The target was peptide deformylase from Sneathiella.

Target sequence: MLNLPIILAPNPIFRQKASKVDSFDGALRQCIADMLETLYAHKGLGLAGNMVGVLKQIIVIDLQTDGKKDPLILINPHIVDASDETQIFTEASLSYPGIEAQVRRPKKIAVSYFDEMQTAQELTAEGFLATVIQHEMDYLDGRTYLDQLSRLKKDNLLRRYRKIRISVAPAGGE

Starting binder, a 77-residue minibinder: MRRRRISRELREEVVDRARYAGFAYLVDNGAGADPRPFDDHLRRVVRETLAEHGRPDYPDVEELVREARSAVAAAPI

Co-folded model of the target and the binder:
Amino acid sequence: MLNLPIILAPNPIFRQKASKVDSFDGALRQCIADMLETLYAHKGLGLAGNMVGVLKQIIVIDLQTDGKKDPLILINPHIVDASDETQIFTEASLSYPGIEAQVRRPKKIAVSYFDEMQTAQELTAEGFLATVIQHEMDYLDGRTYLDQLSRLKKDNLLRRYRKIRISVAPAGGE
Amino acid sequence: MRRRRISRELREEVVDRARYAGFAYLVDNGAGADPRPFDDHLRRVVRETLAEHGRPDYPDVEELVREARSAVAAAPI
Repeated sequence: MLNLPIILAPNPIFRQKASKVDSFDGALRQCIADMLETLYAHKGLGLAGNMVGVLKQIIVIDLQTDGKKDPLILINPHIVDASDETQIFTEASLSYPGIEAQVRRPKKIAVSYFDEMQTAQELTAEGFLATVIQHEMDYLDGRTYLDQLSRLKKDNLLRRYRKIRISVAPAGGE
Repeated sequence: MRRRRISRELREEVVDRARYAGFAYLVDNGAGADPRPFDDHLRRVVRETLAEHGRPDYPDVEELVREARSAVAAAPI
């Protein structure tokens, strides 16, 4: 049983903006640990606080590129620069199981954030990592990757998702 | 009838390791227009993982590569 279960769409939380983390304390560290547990249990690459009912600016990412767990924790992140050059990757979300779409995003970004020890950090990300960070940052701003699509593509994808959801049990124990 | 099938657990491990190797490839190389180098990378990891578990002769390597490719494409990010 996970302390922070995934919230499945539709849910009004995905229109809500996350608040800044003000206190870098034991509760924050426990929240990060719980988010990572959820991430690994579901074999996801990234998770934003909004996706687990925590409306704080917390992102956990782990691409496990070296075959081992090496999480990246972004607290109070914001993009300080983004390239004009774009890229396309297929994106899917733990909150929208069973659907995916090709999404166009800036290829390179510079992100300012704090780590879990409240150390100021800046990261230049390019390629796949840049897409993962931007995907999660959408959630913190009350958006999802579906908001990156044309209205027609979004409507078609949501229609397909609703059919899938009929066959999937609700998350969060109703 | 085949008697040298791999367990569900081993299949899941092989596909999972190939999936993460696929993400590493995308980090280093991007999506690229030619899928063959990506597929070759996944195949290498699939074969290596099978060999580590004493199954280097498992015949359905391409099925596992296809599963891994699909898992990369559909991965929740």

All structures and binding outcomes described here were computed, and none was measured.

## V27T and P76V

The variant carrying V27T and P76V was computed to bind more tightly than the starting design. In the binder's first helix, V27 had rested against target F128, whereas T27 met L129 and hydrogen-bonded to its backbone, as a small hydroxyl-bearing side chain can. In the binder's C-terminal loop, V76 kept proline's contacts with target S93 and L94 and added A92, although the backbone hydrogen bond to L45 was lost. Binder L26 also gained a backbone hydrogen bond to target F128. Either swap may have helped, and the pair became the baseline.

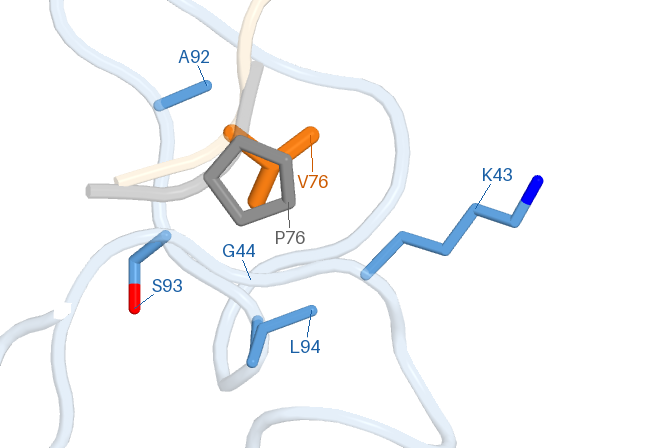
P76V near target G44, A92, S93 and L94, with the old side chain in gray, the new one in orange and target residues in blue. Here and below, any dashes link polar atoms that lie close in one sampled model; the text goes by what most predictions agree on, which may be fewer bonds.

## E13Y and I77Y

For E13Y with I77Y, predicted binding was higher. Binder position 13, in the first helix, had no stable target contact before or after. At the C-terminus, Y77 retained isoleucine's contacts with target E91, F128, V132 and H135 and the backbone hydrogen bond to A92. It lost the bond to G46 but reached L45 and T131 and hydrogen-bonded to H135 and the T90 backbone. A large ring with a polar tip plausibly suited this partly hydrophobic site, though the swap was not isolated. Both changes were carried forward.

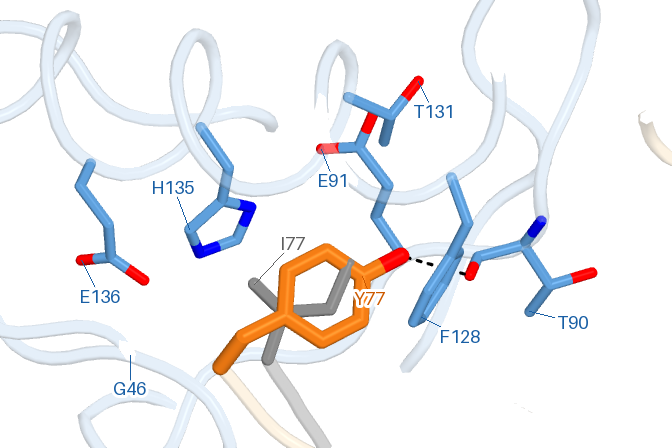
I77Y among target T90, E91, F128, T131 and H135.

## L26F and A73R

Judged against the baseline, the L26F and A73R variant had a far looser predicted hold, and no reliable pose was found. Binder L26 had lain against target F89 and F128, while A73, in the third helix, only grazed target E100. Bulk alone was a poor explanation, since tryptophan at 26 was tolerated in another variant. Neither swap was kept.

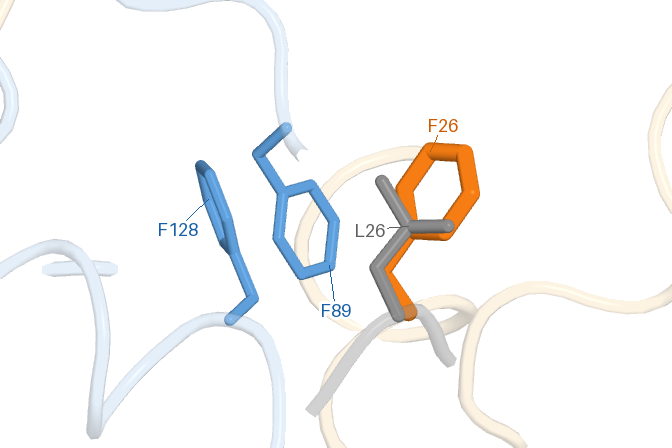
L26F beside target F89 and F128.

## R17F and A31N

According to the prediction, R17F and A31N made the binder much worse at holding the target, leaving its placement uncertain. Binder R17, in the first helix, had only brushed target G67, and the loop residue A31 had contacted target F89. Polar asparagine may have suited that ring poorly, but the two effects could not be separated. The baseline stood.

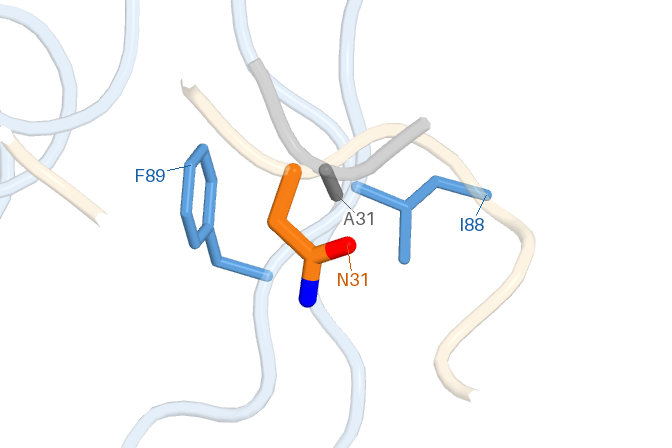
A31N next to target I88 and F89.

## R19K and F23Y

With R19K and F23Y, both in the first helix, engagement with the target was expected to be enhanced. K19 lost arginine's hydrogen bond to the target K43 backbone and found no lasting replacement. Y23 preserved the ring's contacts with target L45 and F128 and extended to L63, which binder Y20 ceased to touch. The longer reach of tyrosine may have outweighed the lost bond. This variant became the baseline.

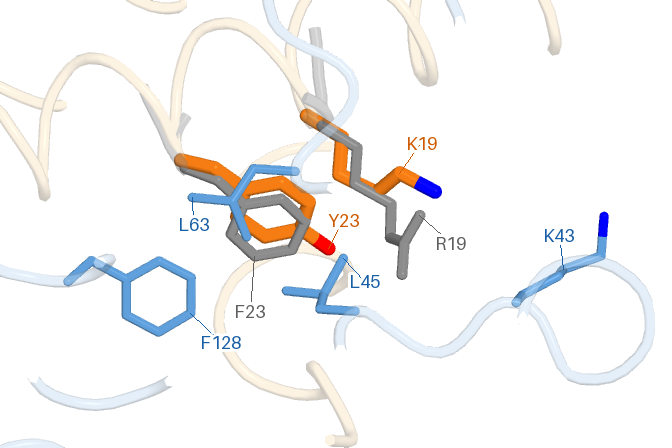
F23Y and R19K with target K43, L45, L63 and F128.

## Y23L and T27F

Much weaker binding was computed for Y23L with T27F, and the complex could not be modelled with confidence. The swaps removed both the ring that met target L45, L63 and F128 and the hydroxyl that bonded to the target L129 backbone. Leucine may have been too short at binder position 23, or phenylalanine too large at 27. Both were discarded.

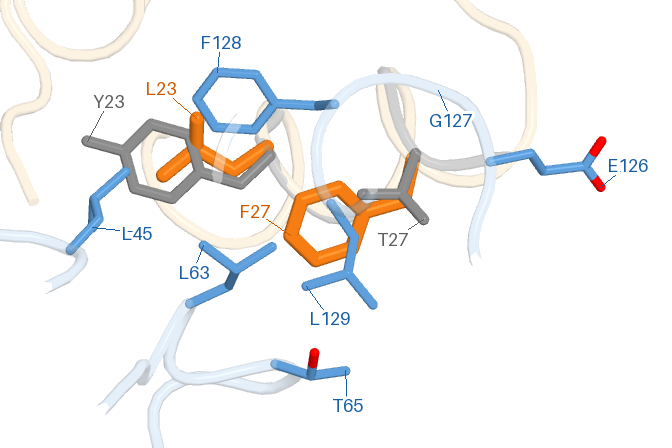
T27F and Y23L laid onto the earlier design's pose, near target L45, L63, F128 and L129.

## Y23L and V76F

For Y23L with V76F, predicted binding was far lower, again without a dependable pose. Binder V76 had touched target A92 and L94 and by this stage had a backbone hydrogen bond to L45. The recurrence of Y23L suggested that its position needed a ring, although phenylalanine at 76 could also have disturbed the loop. The baseline was unchanged.

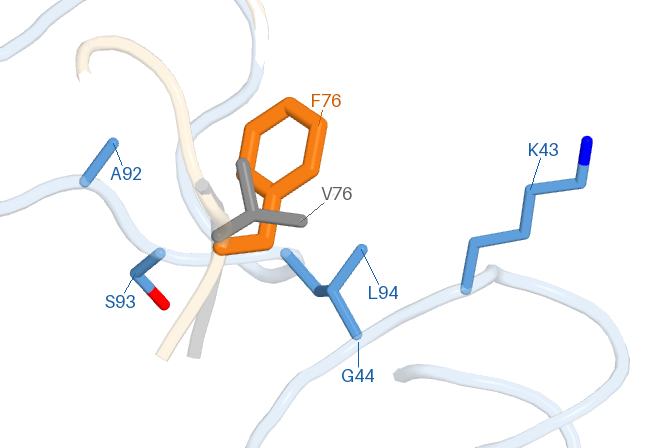
V76F near target G44, A92, S93 and L94.

## R17L and Y77T

Relative to the baseline, R17L with Y77T gave a much looser modelled hold and no trustworthy placement. Binder R17 had no persistent target contact, whereas Y77 filled the site formed by target L45, E91, F128, T131, V132 and H135. Threonine was probably too small to span it, making Y77T the likelier cause. The variant was dropped.

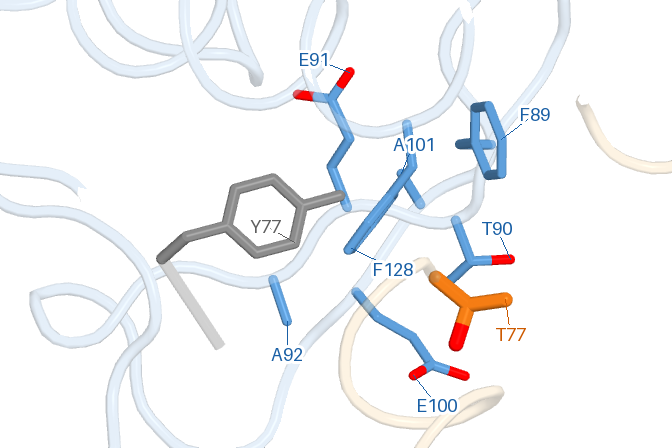
Y77T laid onto the earlier design's pose, near target T90, E91, A92 and F128.

## L26M and V76W

The prediction indicated that L26M and V76W left the binder far worse at holding the target. Binder M26 reproduced leucine's contacts with target F89 and F128. W76 kept valine's contacts and added target S93 and P97, while neighboring Y77 gained a backbone hydrogen bond to target G46 but lost its L45 contact and its bond to H135. Tryptophan may have strained the loop, although the contacts did not clearly explain so large a decline. Neither swap was retained.

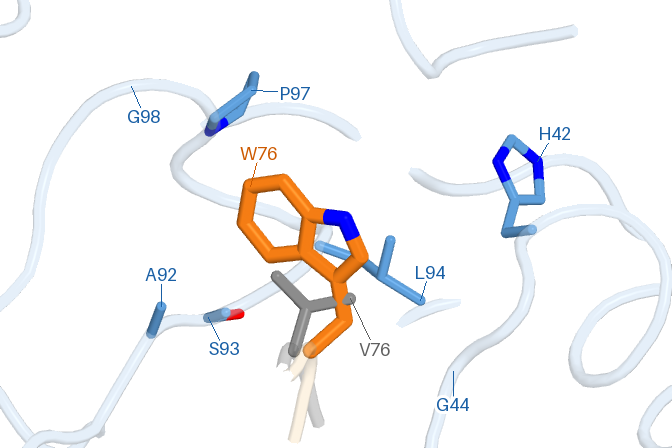
V76W with target A92, S93, L94 and P97.

## L26I and A75L

With L26I and A75L, engagement was expected to be severely impaired, and the pose was unresolved. Isoleucine placed a branch close to the binder's helical backbone, where L26 had hydrogen-bonded to target F128. Loop residue A75 had lain just within reach of target L45, A92 and F128, where leucine may have lacked room. Either could have been responsible, and the baseline remained.

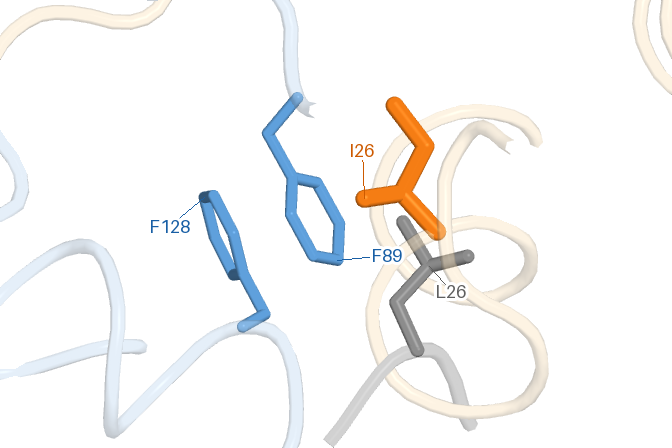
L26I beside target F89 and F128.

## Y20R and L26W

Binding was computed to be essentially unaltered by Y20R and L26W. In the binder's first helix, R20 lost tyrosine's hydrogen bond to target Q64 but lay along both Q64 and T65. W26 maintained the contacts with target F89 and F128, including the backbone hydrogen bond, suggesting that this aromatic patch could accommodate a larger partner. The swaps were not adopted.

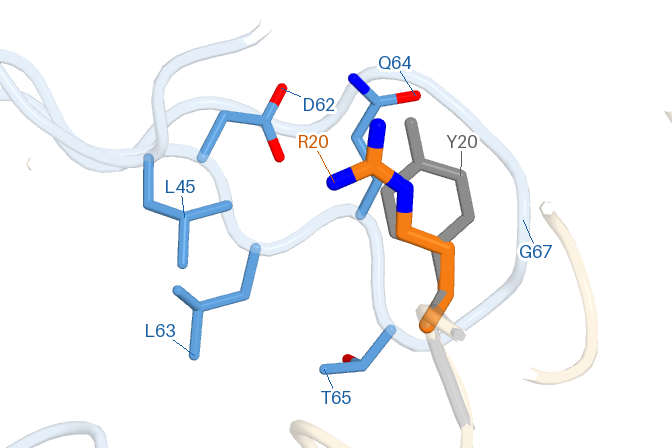
Y20R near target L63, Q64 and T65.

## Y23F and Y77Q

For Y23F with Y77Q, predicted binding was sharply lower, and no credible pose emerged. Y23F restored the binder's original residue, which had contacted target L45 and F128. Glutamine at 77 could still form hydrogen bonds but offered little hydrophobic surface to target F128 and V132, and was probably the greater loss. The baseline was retained.

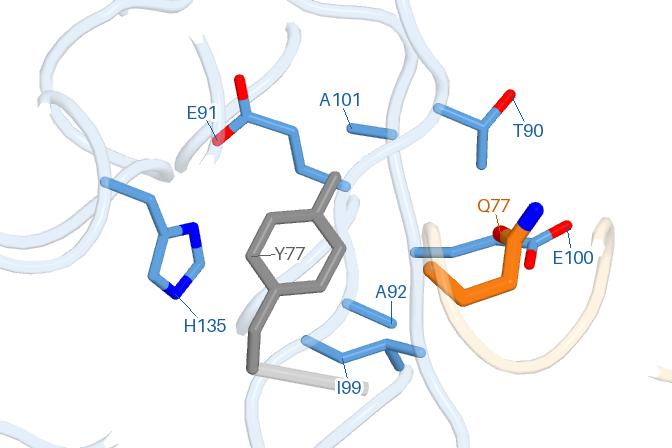
Y77Q laid onto the earlier design's pose, near target T90, E91, A92 and H135.

## Y23F and Y77W

Compared with the baseline, the Y23F and Y77W variant's predicted hold was far looser. Binder F23 no longer reached target L63. W77 touched the same side chains as tyrosine and kept the backbone bond to target A92, but lacked the hydrogen bonds to T90 and H135. Aromatic bulk alone therefore appeared insufficient, though the loss at 23 may have contributed. Both tyrosines stayed.

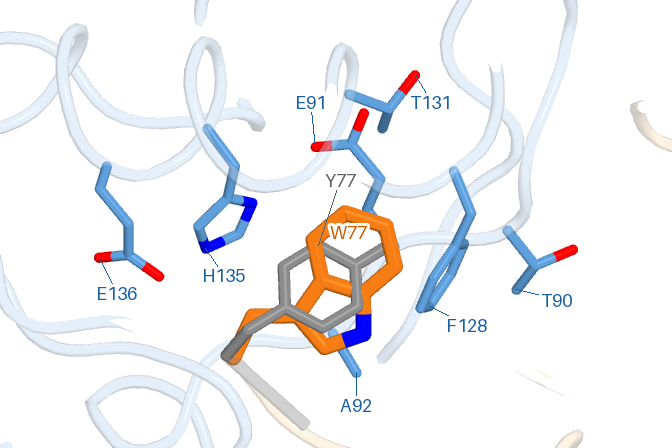
Y77W among target T90, E91, F128, T131 and H135.

## Y20R, V46A and V76K

According to the prediction, Y20R, V46A and V76K made the binder better at holding the target. R20 again lay along target Q64 and T65, this time also hydrogen-bonding to the L63 backbone. Binder position 46, in the second helix, had no stable target contact in either form. K76 lost target A92 but kept L94 and the backbone bond to L45, and binder A75 settled against L45. Flexible lysine may have eased the loop's fit, but no single swap could be credited, particularly as Y20R had brought no gain alongside L26W. All three entered the baseline.

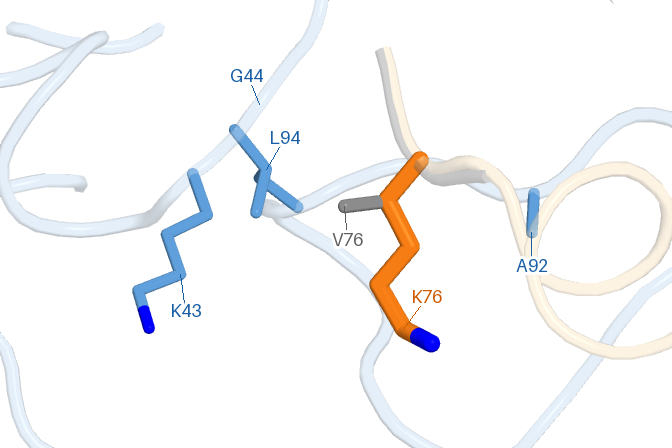
V76K near target K43, G44, A92 and L94.

## A75V and K76Y

With A75V and K76Y, engagement was expected to be greatly impaired, and the binder could not be placed reliably. Both swaps added bulk where the binder's loop met target L45 and L94. As in the other variants that enlarged 75 or put a ring at 76, crowding was a plausible cause. The variant was set aside.

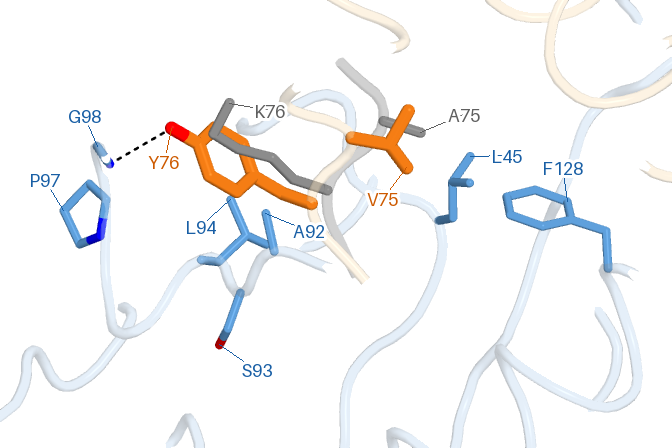
K76Y and A75V with target L45, A92, L94 and P97.

## R11F, L26M and A31P

Computed binding was about the same with R11F, L26M and A31P. Binder position 11, in the first helix, remained without a stable target contact. M26 preserved the contacts with target F89 and F128, and P31 still touched F89. Binder Y77 lost its contact with target L45 and its bond to H135, as it had with L26M and V76W, which pointed toward tryptophan as the cause of that earlier decline. The baseline was kept.

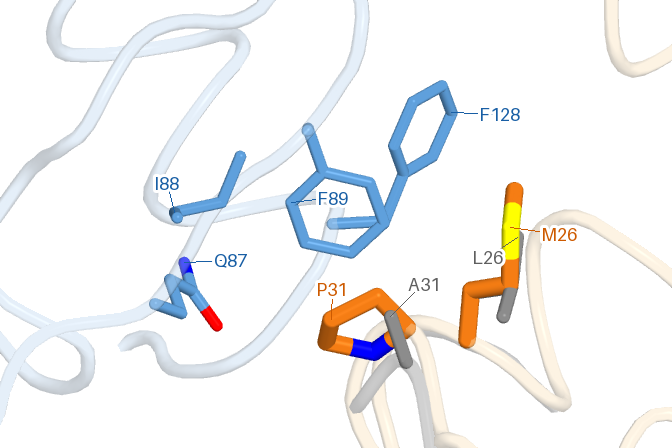
L26M and A31P near target I88, F89 and F128.

## Final design

The best design overall carried E13Y, R19K, Y20R, F23Y, V27T, V46A, P76K and I77Y. It was predicted to bind far better than the starting design, with a confidently modelled interface.

Final sequence: MRRRRISRELREYVVDRAKRAGYAYLTDNGAGADPRPFDDHLRRVARETLAEHGRPDYPDVEELVREARSAVAAAKY

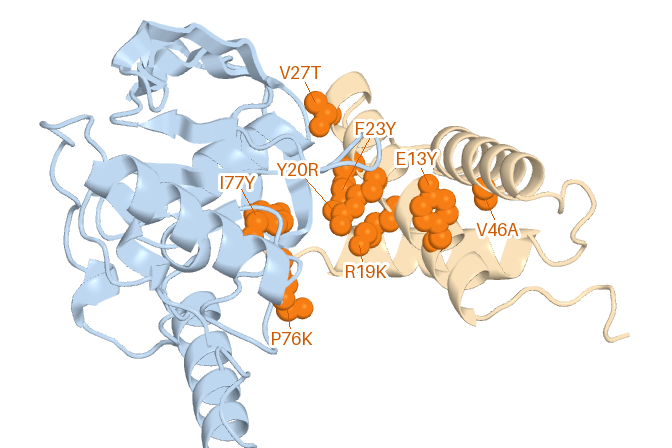
The final complex, with the target in pale blue, the binder in pale orange and side chains differing from the start as orange spheres.

The predictions favored an interface carried by the binder's first helix and C-terminal loop, converging on target L45 and F128. On the helix, they favored arginine at 20 along target L63 to T65, tyrosine at 23 against L45, L63 and F128, and threonine at 27 to bond with the L129 backbone. Position 26 needed a hydrophobic partner for target F89 and F128, with leucine retained and methionine or tryptophan tolerated. Binder A24 met target T65, and compact, nonpolar alanine or proline at 31 suited F89.

In the loop, the predictions favored alanine at 75, a non-aromatic residue such as lysine or valine at 76, and tyrosine at 77, which combined extensive packing with hydrogen bonding to the target T90 backbone. Although the swaps were never tested singly, the results argued against leucine at 23, phenylalanine or isoleucine at 26, larger residues at 75, aromatic rings at 76, and replacing Y77 with threonine, glutamine or tryptophan.